Designing an antibody Fv against the cyclin-dependent kinases regulatory subunit

This site on the cyclin-dependent kinases regulatory subunit poses a mixed chemical problem. Its strands expose nonpolar side chains, while nearby loops interleave acidic, basic and aromatic ones. A binder has to cover both while compensating for the water it strips from charged groups.

Target sequence: MAHKQIYYSDKYFDEYYEYRHVMLPRELSKQVPKTHLMSEEEWRRLGVQQSLGWVHYMIHEPEPHILLFRRPLPKDQQK

Starting Fv: VH: QVQLQQSGPELVKPGASVKISCKASGYIFILSSMSWVKQRPGEGPEWIGRIFPLLGITSSTGKFKDKATLTADKSSNTAYIHLSSLTSEDSAVYFCARPLDSQGFAYWGQGTTLTVSS VL: DIQMTQSPASLSASVGEAVTITCRLSENVYNRLAWYQQKQGKSPQLLVYRASSLAEGVPSRFSGSGSGTQFSLKINSLQPEDFGTYYCQHYYRNSSTFGGGTKLEIK

Modelled complex:
Amino acid sequence: MAHKQIYYSDKYFDEYYEYRHVMLPRELSKQVPKTHLMSEEEWRRLGVQQSLGWVHYMIHEPEPHILLFRRPLPKDQQK
Amino acid sequence: QVQLQQSGPELVKPGASVKISCKASGYIFILSSMSWVKQRPGEGPEWIGRIFPLLGITSSTGKFKDKATLTADKSSNTAYIHLSSLTSEDSAVYFCARPLDSQGFAYWGQGTTLTVSS
Amino acid sequence: DIQMTQSPASLSASVGEAVTITCRLSENVYNRLAWYQQKQGKSPQLLVYRASSLAEGVPSRFSGSGSGTQFSLKINSLQPEDFGTYYCQHYYRNSSTFGGGTKLEIK
């Protein structure tokens, strides 16, 4: 077992979204669907804890235990 | 212990290219950004850009967009800056640095001196 | 681009005095503002992050304040080891800029 906890990355941004990666421990990563993007209920059941609005928007095929999330920026911070 | 170990000094001729490395340890490399900073003698630091190693996503100032290319090797926990078409204006110390939990740059490499001399 | 104006450019003060360095920005950086000390020939050292939080190991004589577009670093009771150059930095979102610097000389 490489690690036992969920790790959350620094955020990065484009004009409309903020992005975050979430790294799952090996045992939890086995529960990640390979065929669809997870709903909020699904990734919260895995133990991922973050504020509202985050969307699992892409499957990172080479490292599926790393979840890719994005969320719209507040309108007053969009350019 | 977070450590950023940079490659050694470089002496190069104008028009050449150089690649400076920054080997990271003591943290999960792909979950943090890595920034590069230029500092000419007698001048303040100048932020070049940063990379998020997982997807290779970069951002940089327009000044360095055609001068510097940032890459990372996830298997060796090493970030790189590639500087092209070197001139004397590129002579500087180059630092890698990373934030602490999306804060200011808490960790810095030792710096790599680049000298561009004809 | 977020413009940063750091002042003064140089400052001379005696041991035991207090000094204040300011940094003004053209836009709100939502407190993503840091202060650094740099000794000649060395890497910058983080003093303050998020405008007012002291970095680990930094003496309490250093303090940061401000919000919005104007920020200050104050050094109470200057010590001989405080000479050097000080920089403010924003790190808001995908970009960063350093201020022009303040060279602090101890009389």

All structures and outcomes here are computed, and none has been confirmed by experiment. Numbering is sequential along each chain. Binder residues are labelled VH or VL, and unlabelled residues belong to the target. Each candidate is made from the working design, the best so far, and replaces it only if predicted to bind better.

1. VH L31F + VL R93P alters both chains. The leucine lies against Y7, S9 and M23, and the arginine contacts F13 and L73 and hydrogen-bonds to Q77. Predicted affinity stands below that of the working design. The phenylalanine spreads onto Y8, H21, V22 and I66, but the proline keeps only F13. Losing the arginine's reach may outweigh the added contact, or the ring may fit poorly.

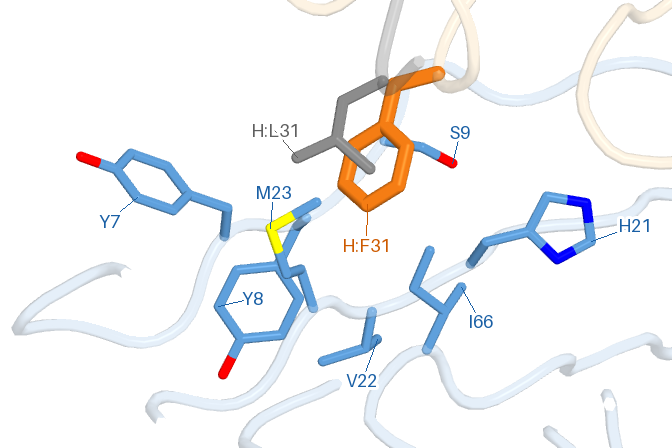
VH L31F is shown with the old side chain gray, the new one orange, and target residues including Y7, H21 and M23 blue. These views use one predicted model apiece and draw its polar contacts as dashes; a bond that most other predictions lack is treated as absent in the text.

2. VH F52L + VH L54M + VH L55K + VL Y30R replaces a ring against D10, K11 and Y12, leucines covering H21, H60 and I66, and a tyrosine against Q77. The mutations leave the binder's modelled hold looser. The lysine hydrogen-bonds to Y57, but these positions lose H60 and only graze Q77, suggesting that a polar contact does not repay the lost packing.

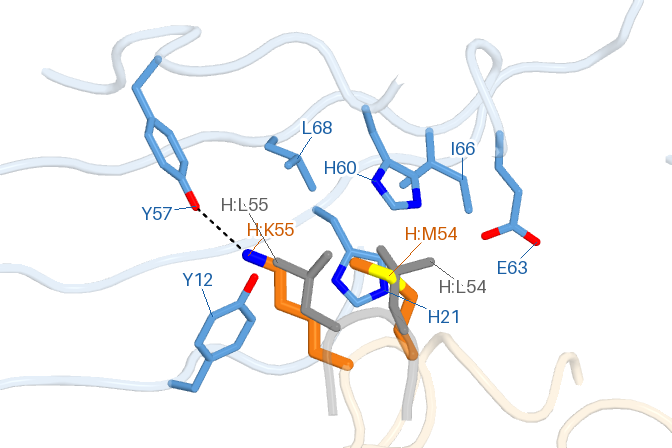
VH L54M + VH L55K appears with target H21, Y57, H60 and I66.

3. VH S32K + VH S33D + VH F52K + VH L55T changes serines that hydrogen-bond to D10, the ring beside Y12 and the leucine on H60. Here the prediction is that binding deteriorates sharply. No reliable bound arrangement emerges, so contacts cannot explain the result, though burying several new charges is plausibly costly.

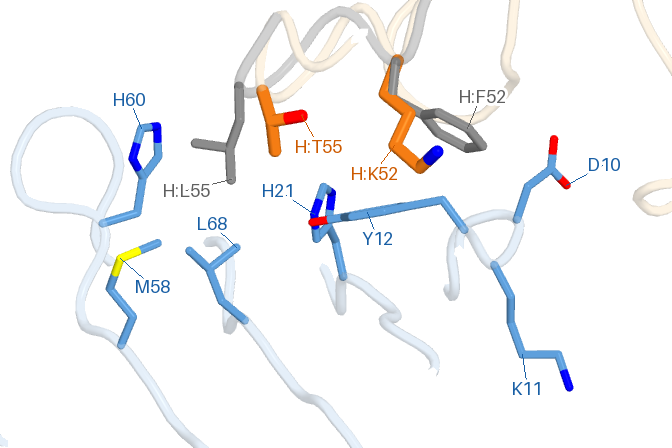
VH F52K + VH L55T is laid onto the earlier design's pose, near target D10, Y12 and H60.

4. VH L31F + VH F52Y + VH L54A enlarges the residues facing Y7 and Y12 and shortens the one against H21, H60 and I66. Set against the working design, its computed binding is far inferior. The binder's placement is too uncertain to interpret, although alanine would cover much less surface than leucine.

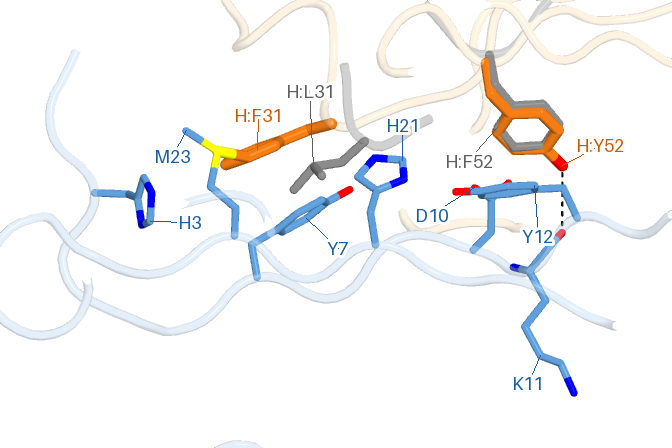
VH L31F + VH F52Y is drawn with target Y7, D10, Y12 and M23.

5. VH S32I + VH L55T replaces a serine hydrogen-bonded to D10 and the leucine resting on H60. The pair is expected to weaken binding. Isoleucine meets D10 without that bond, and threonine only brushes Y12, H21 and Y57. A nonpolar group beside a carboxylate and the loss of H60 could both contribute.

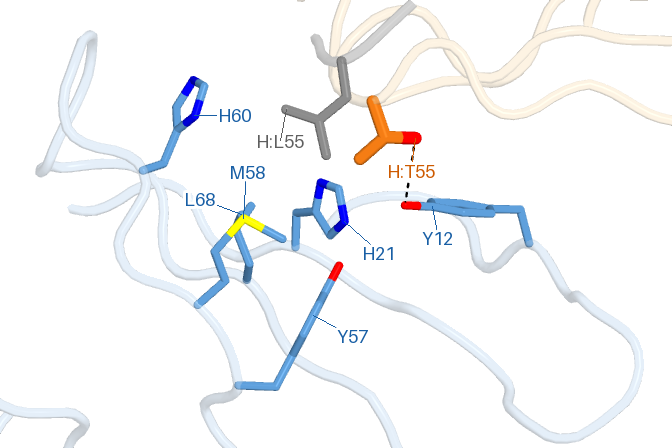
VH L55T is shown among target Y12, H21, Y57 and H60.

6. VH L54P + VL R93Y changes the leucine against H21, H60 and I66 and the arginine along F13, L73 and Q77. In this candidate, the modelled interaction is greatly weakened. There is no dependable structure to inspect. Proline may distort CDR-H2, and tyrosine may be unable to reproduce the arginine's hydrogen bonds.

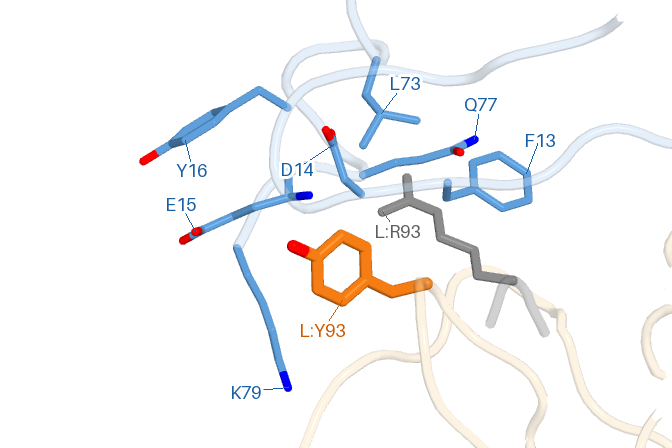
VL R93Y appears with target F13, E15, L73 and Q77.

7. VH P99R + VL Y92F mutates residues that only skim D10 and Q77, respectively. Predicted affinity stands above that of the working design, and both mutations are carried forward. The new side chains remain peripheral, so their contacts do not explain the gain. The effect may be indirect: VH I30 and VH F52 gain H21 and VH L100 meets D10, although VH S32 and VH S33 lose their bonds to D10.

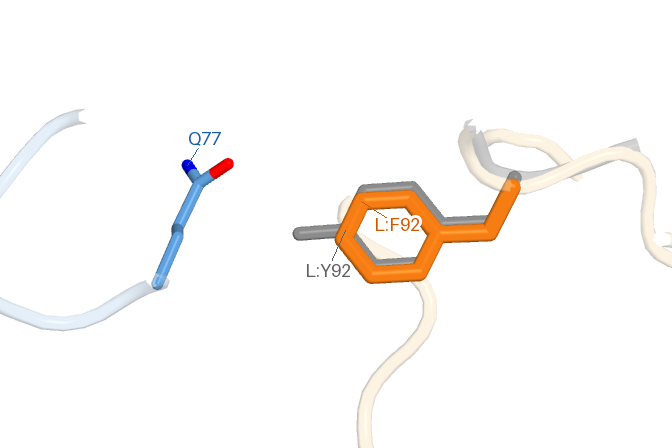
VL Y92F is shown beside target Q77.

8. VH L100A + VH D101S changes neighbours that engage D10, the first by packing and the second by a backbone hydrogen bond. The pair leaves the predicted hold on the target looser. Both smaller residues scarcely reach D10. Contacts gained elsewhere, including VH L31 with M23, apparently fail to compensate.

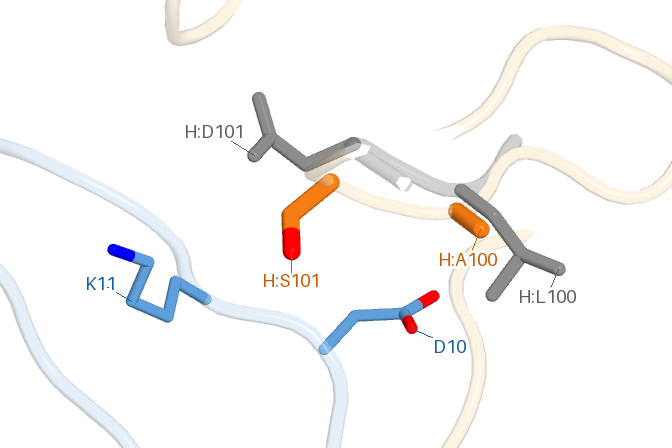
VH L100A + VH D101S is drawn with target D10 and K11.

9. VH L31I + VH R50L + VH L54R + VL Y30L replaces, in order, a leucine on Y7 and S9, an arginine grazing K11 to F13, a leucine on H21 and I66, and the tyrosine on Q77. The computed result is that binding deteriorates greatly. Q77 stays in contact, but VH I31 loses Y7, VH R54 loses I66 and VH L50 finds no lasting partner. Reduced nonpolar packing is a likely cause.

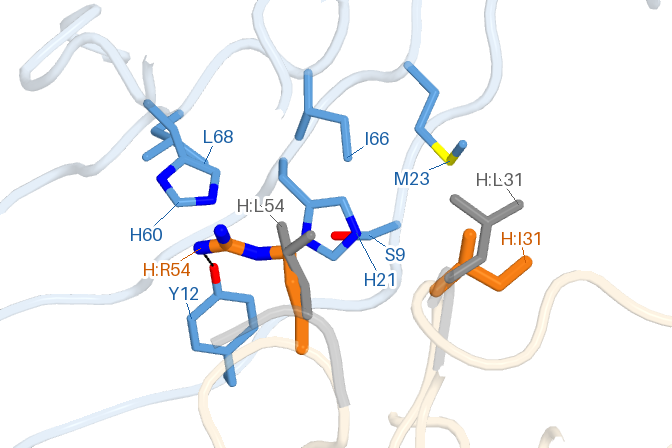
VH L31I + VH L54R appears with target S9, H21, M23 and I66.

10. VH L31M + VH F52Y + VH L54D + VH R99T changes the same two leucines, the ring spanning S9, D10, Y12 and H21, and the arginine near D10. Compared with the working design, its predicted binding is far inferior. Methionine adds M23 and threonine stays marginal, while tyrosine retains only Y12. The aspartate loses I66 and lies near E63, where like charges probably repel.

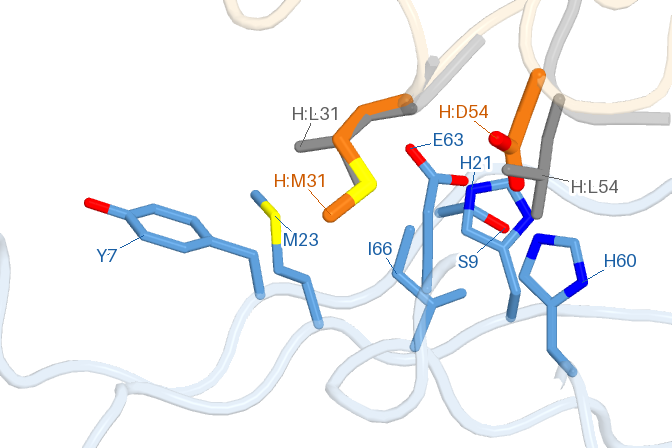
VH L31M + VH L54D is shown with target Y7, H21, M23 and E63.

11. VH L100K + VH D101S + VL N94T alters the CDR-H3 pair at D10 and an asparagine that touches F13 and bonds to its backbone. The combination is expected to weaken binding greatly. Serine keeps the backbone bond to D10, but lysine hardly engages it, and threonine meets F13 and D14 without a hydrogen bond. As in candidate 8, removing the leucine may be costly.

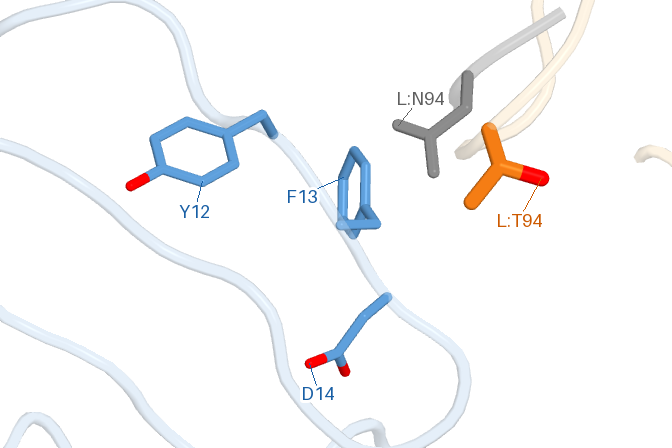
VL N94T is drawn with target Y12, F13 and D14.

12. VH T58I + VL N94T changes a threonine with no persistent target contact and the same asparagine at F13. The modelled interaction is essentially preserved, and the working design stays. VH I58 remains uninvolved, while VL T94 touches F13 without the backbone bond. That bond seems dispensable, which points toward the VH mutations as the trouble in candidate 11.

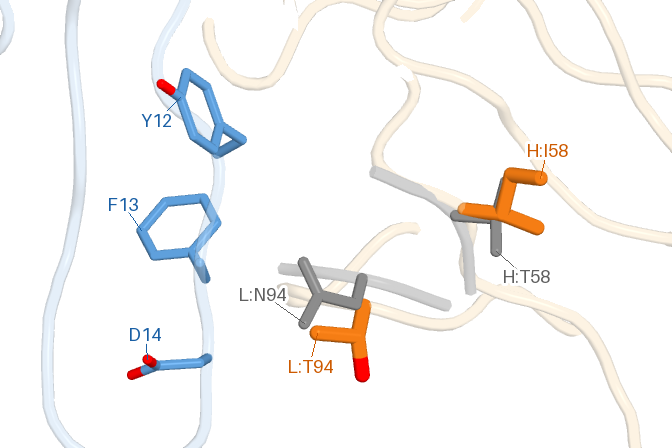
VH T58I + VL N94T appears with target Y12, F13 and D14.

13. VH F52V + VH D101S + VL R32W replaces the ring across S9, D10, Y12 and H21, the aspartate with a backbone bond to D10, and an arginine close to K11. Predicted affinity rises above that of the working design, and all three are kept. Valine retains Y12, serine rests against D10, tryptophan has no stable partner, and VH R50 bonds to the F13 backbone. Relief of like-charge repulsion at D10 and K11 is a plausible reason, though no mutation is isolated.

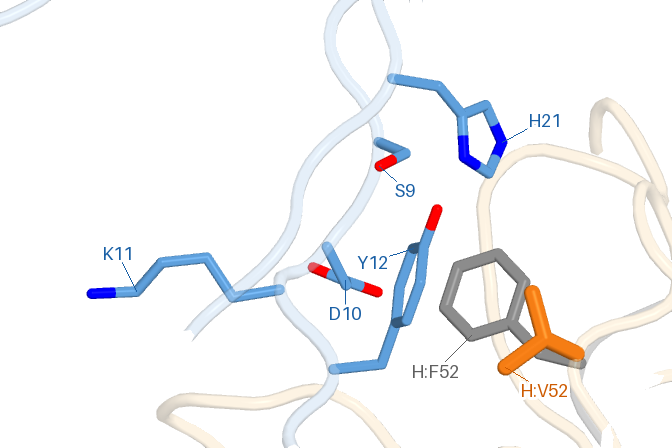
VH F52V is shown with target S9, D10, Y12 and H21.

14. VH S33V + VH T58I + VH S102D + VL N94T changes three VH residues now lacking consistent contacts and the asparagine against F13. The mutations leave the computed hold tighter, and all enter the working design. Valine meets Y12, aspartate forms a salt bridge with K11, threonine hydrogen-bonds to E15, and VH R98 pairs with D10. Since the other two mutations are neutral together in candidate 12, the valine and aspartate are likely contributors, although the E15 bonding is also new.

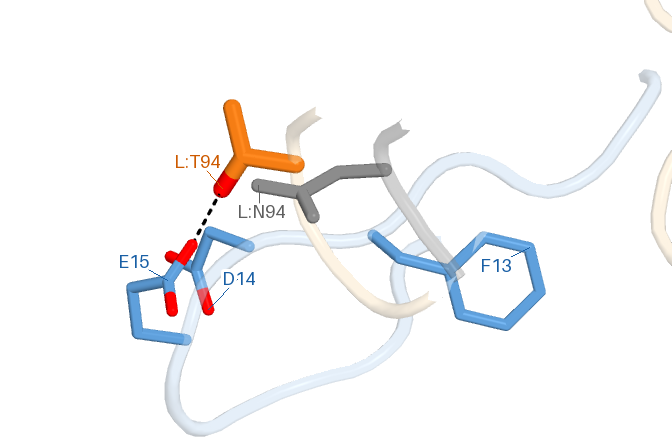
VL N94T is drawn with target F13, D14 and E15.

15. VH I28M + VH L55F + VH S101N + VL F92Y changes an isoleucine on Y7 and M23, a leucine on H21, H60 and L68, a serine against K11 and a ring on Q77. The prediction is that binding deteriorates severely. The replacements largely keep their partners, and tyrosine adds a bond to the Q78 backbone. Asparagine loses its packing with K11 and VL Y30 releases D76 and Q77, but the contacts do not clearly explain so large a drop.

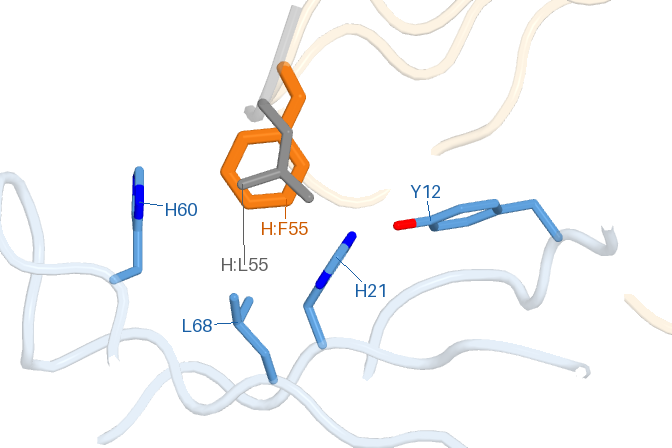
VH L55F appears among target Y12, H21, H60 and L68.

16. VH L31I + VH L54S + VH S101L + VL W32G replaces the leucines facing M23 and I66, the serine bonded to the K11 backbone, and the tryptophan, which now engages F13 and Q77. Beside the working design, its modelled binding is far inferior. Isoleucine keeps its partners, but VH S54 trades packing for a hydrogen bond to H21, VH L101 loses K11, and glycine makes no steady contact. These losses probably add up.

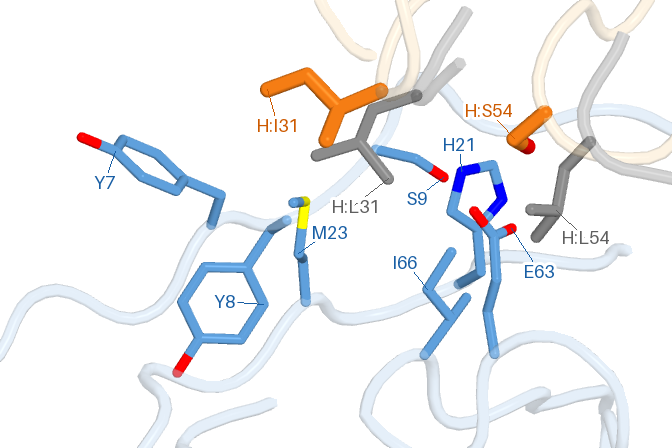
VH L31I + VH L54S is shown with target Y7, H21, M23 and I66.

17. VH L54Y + VH L55F + VH L100E changes the leucines covering H21, H60, I66 and L68, and another that now only brushes D10. The combination is expected to weaken binding sharply. The rings add E63 and M58, glutamate stays at the edge of D10, and VH K74 loses its salt bridge with E63. Crowding by the rings, or an acid near D10, may cost more than the added contacts return.

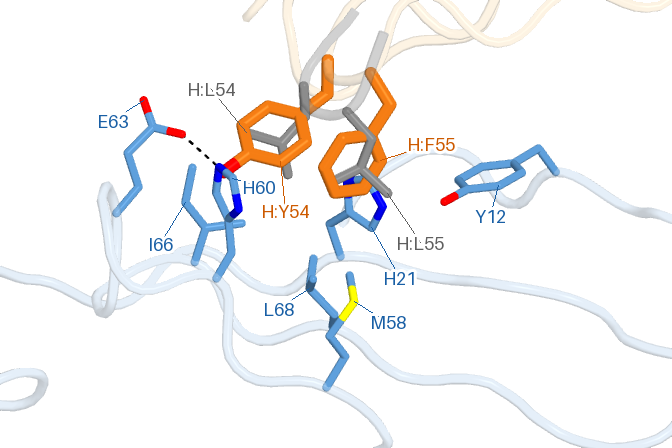
VH L54Y + VH L55F is drawn with target H21, M58, H60 and E63.

Candidate 14 is the best design overall and is predicted to bind far better than the starting Fv. It carries VH S33V + VH F52V + VH T58I + VH P99R + VH D101S + VH S102D + VL R32W + VL Y92F + VL N94T.

Final Fv: VH: QVQLQQSGPELVKPGASVKISCKASGYIFILSVMSWVKQRPGEGPEWIGRIVPLLGIISSTGKFKDKATLTADKSSNTAYIHLSSLTSEDSAVYFCARRLSDQGFAYWGQGTTLTVSS VL: DIQMTQSPASLSASVGEAVTITCRLSENVYNWLAWYQQKQGKSPQLLVYRASSLAEGVPSRFSGSGSGTQFSLKINSLQPEDFGTYYCQHYFRTSSTFGGGTKLEIK

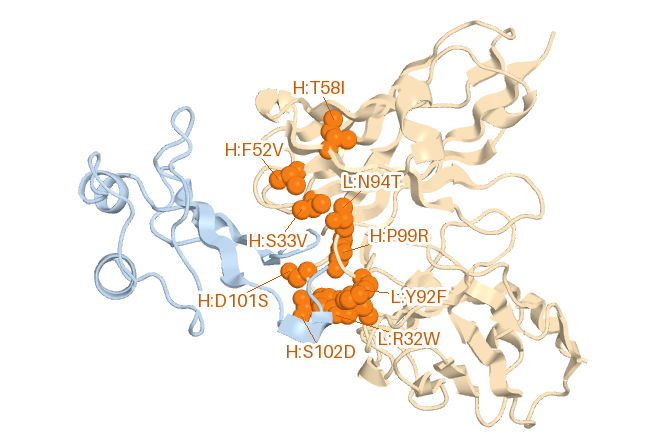
The whole final complex shows the target in pale blue and the binder in pale orange, with side chains that differ from the start as orange spheres.

The predictions favor aliphatic side chains over the target's strands and their borders: VH I28 and VH L31 on Y7 and M23, and VH L54 and VH L55 across H21, H60, I66 and L68. Valines at VH 33 and VH 52 suffice for Y12. At the charged loops they favor complementary partners, with VH R98 at D10, VH D102 at K11, VH K74 at E63 and VL R93 at E15. Small polar residues, VH S101 and VL T94, add hydrogen bonds to K11 and E15. VH R50, VH R99 and VL W32 meet F13, while the aromatic VL Y30, VL W32 and VL F92 gather at Q77.

The predictions disfavor like charges near D10, K11 or E63. They also disfavor every candidate that replaces VH L31, VH S32, VH L54, VH L55, VH L100 or VL R93, although those mutations always come with others, so their individual costs remain inferences. In particular, candidates that put aromatic rings in place of these leucines fare worse even when the rings touch more of the target.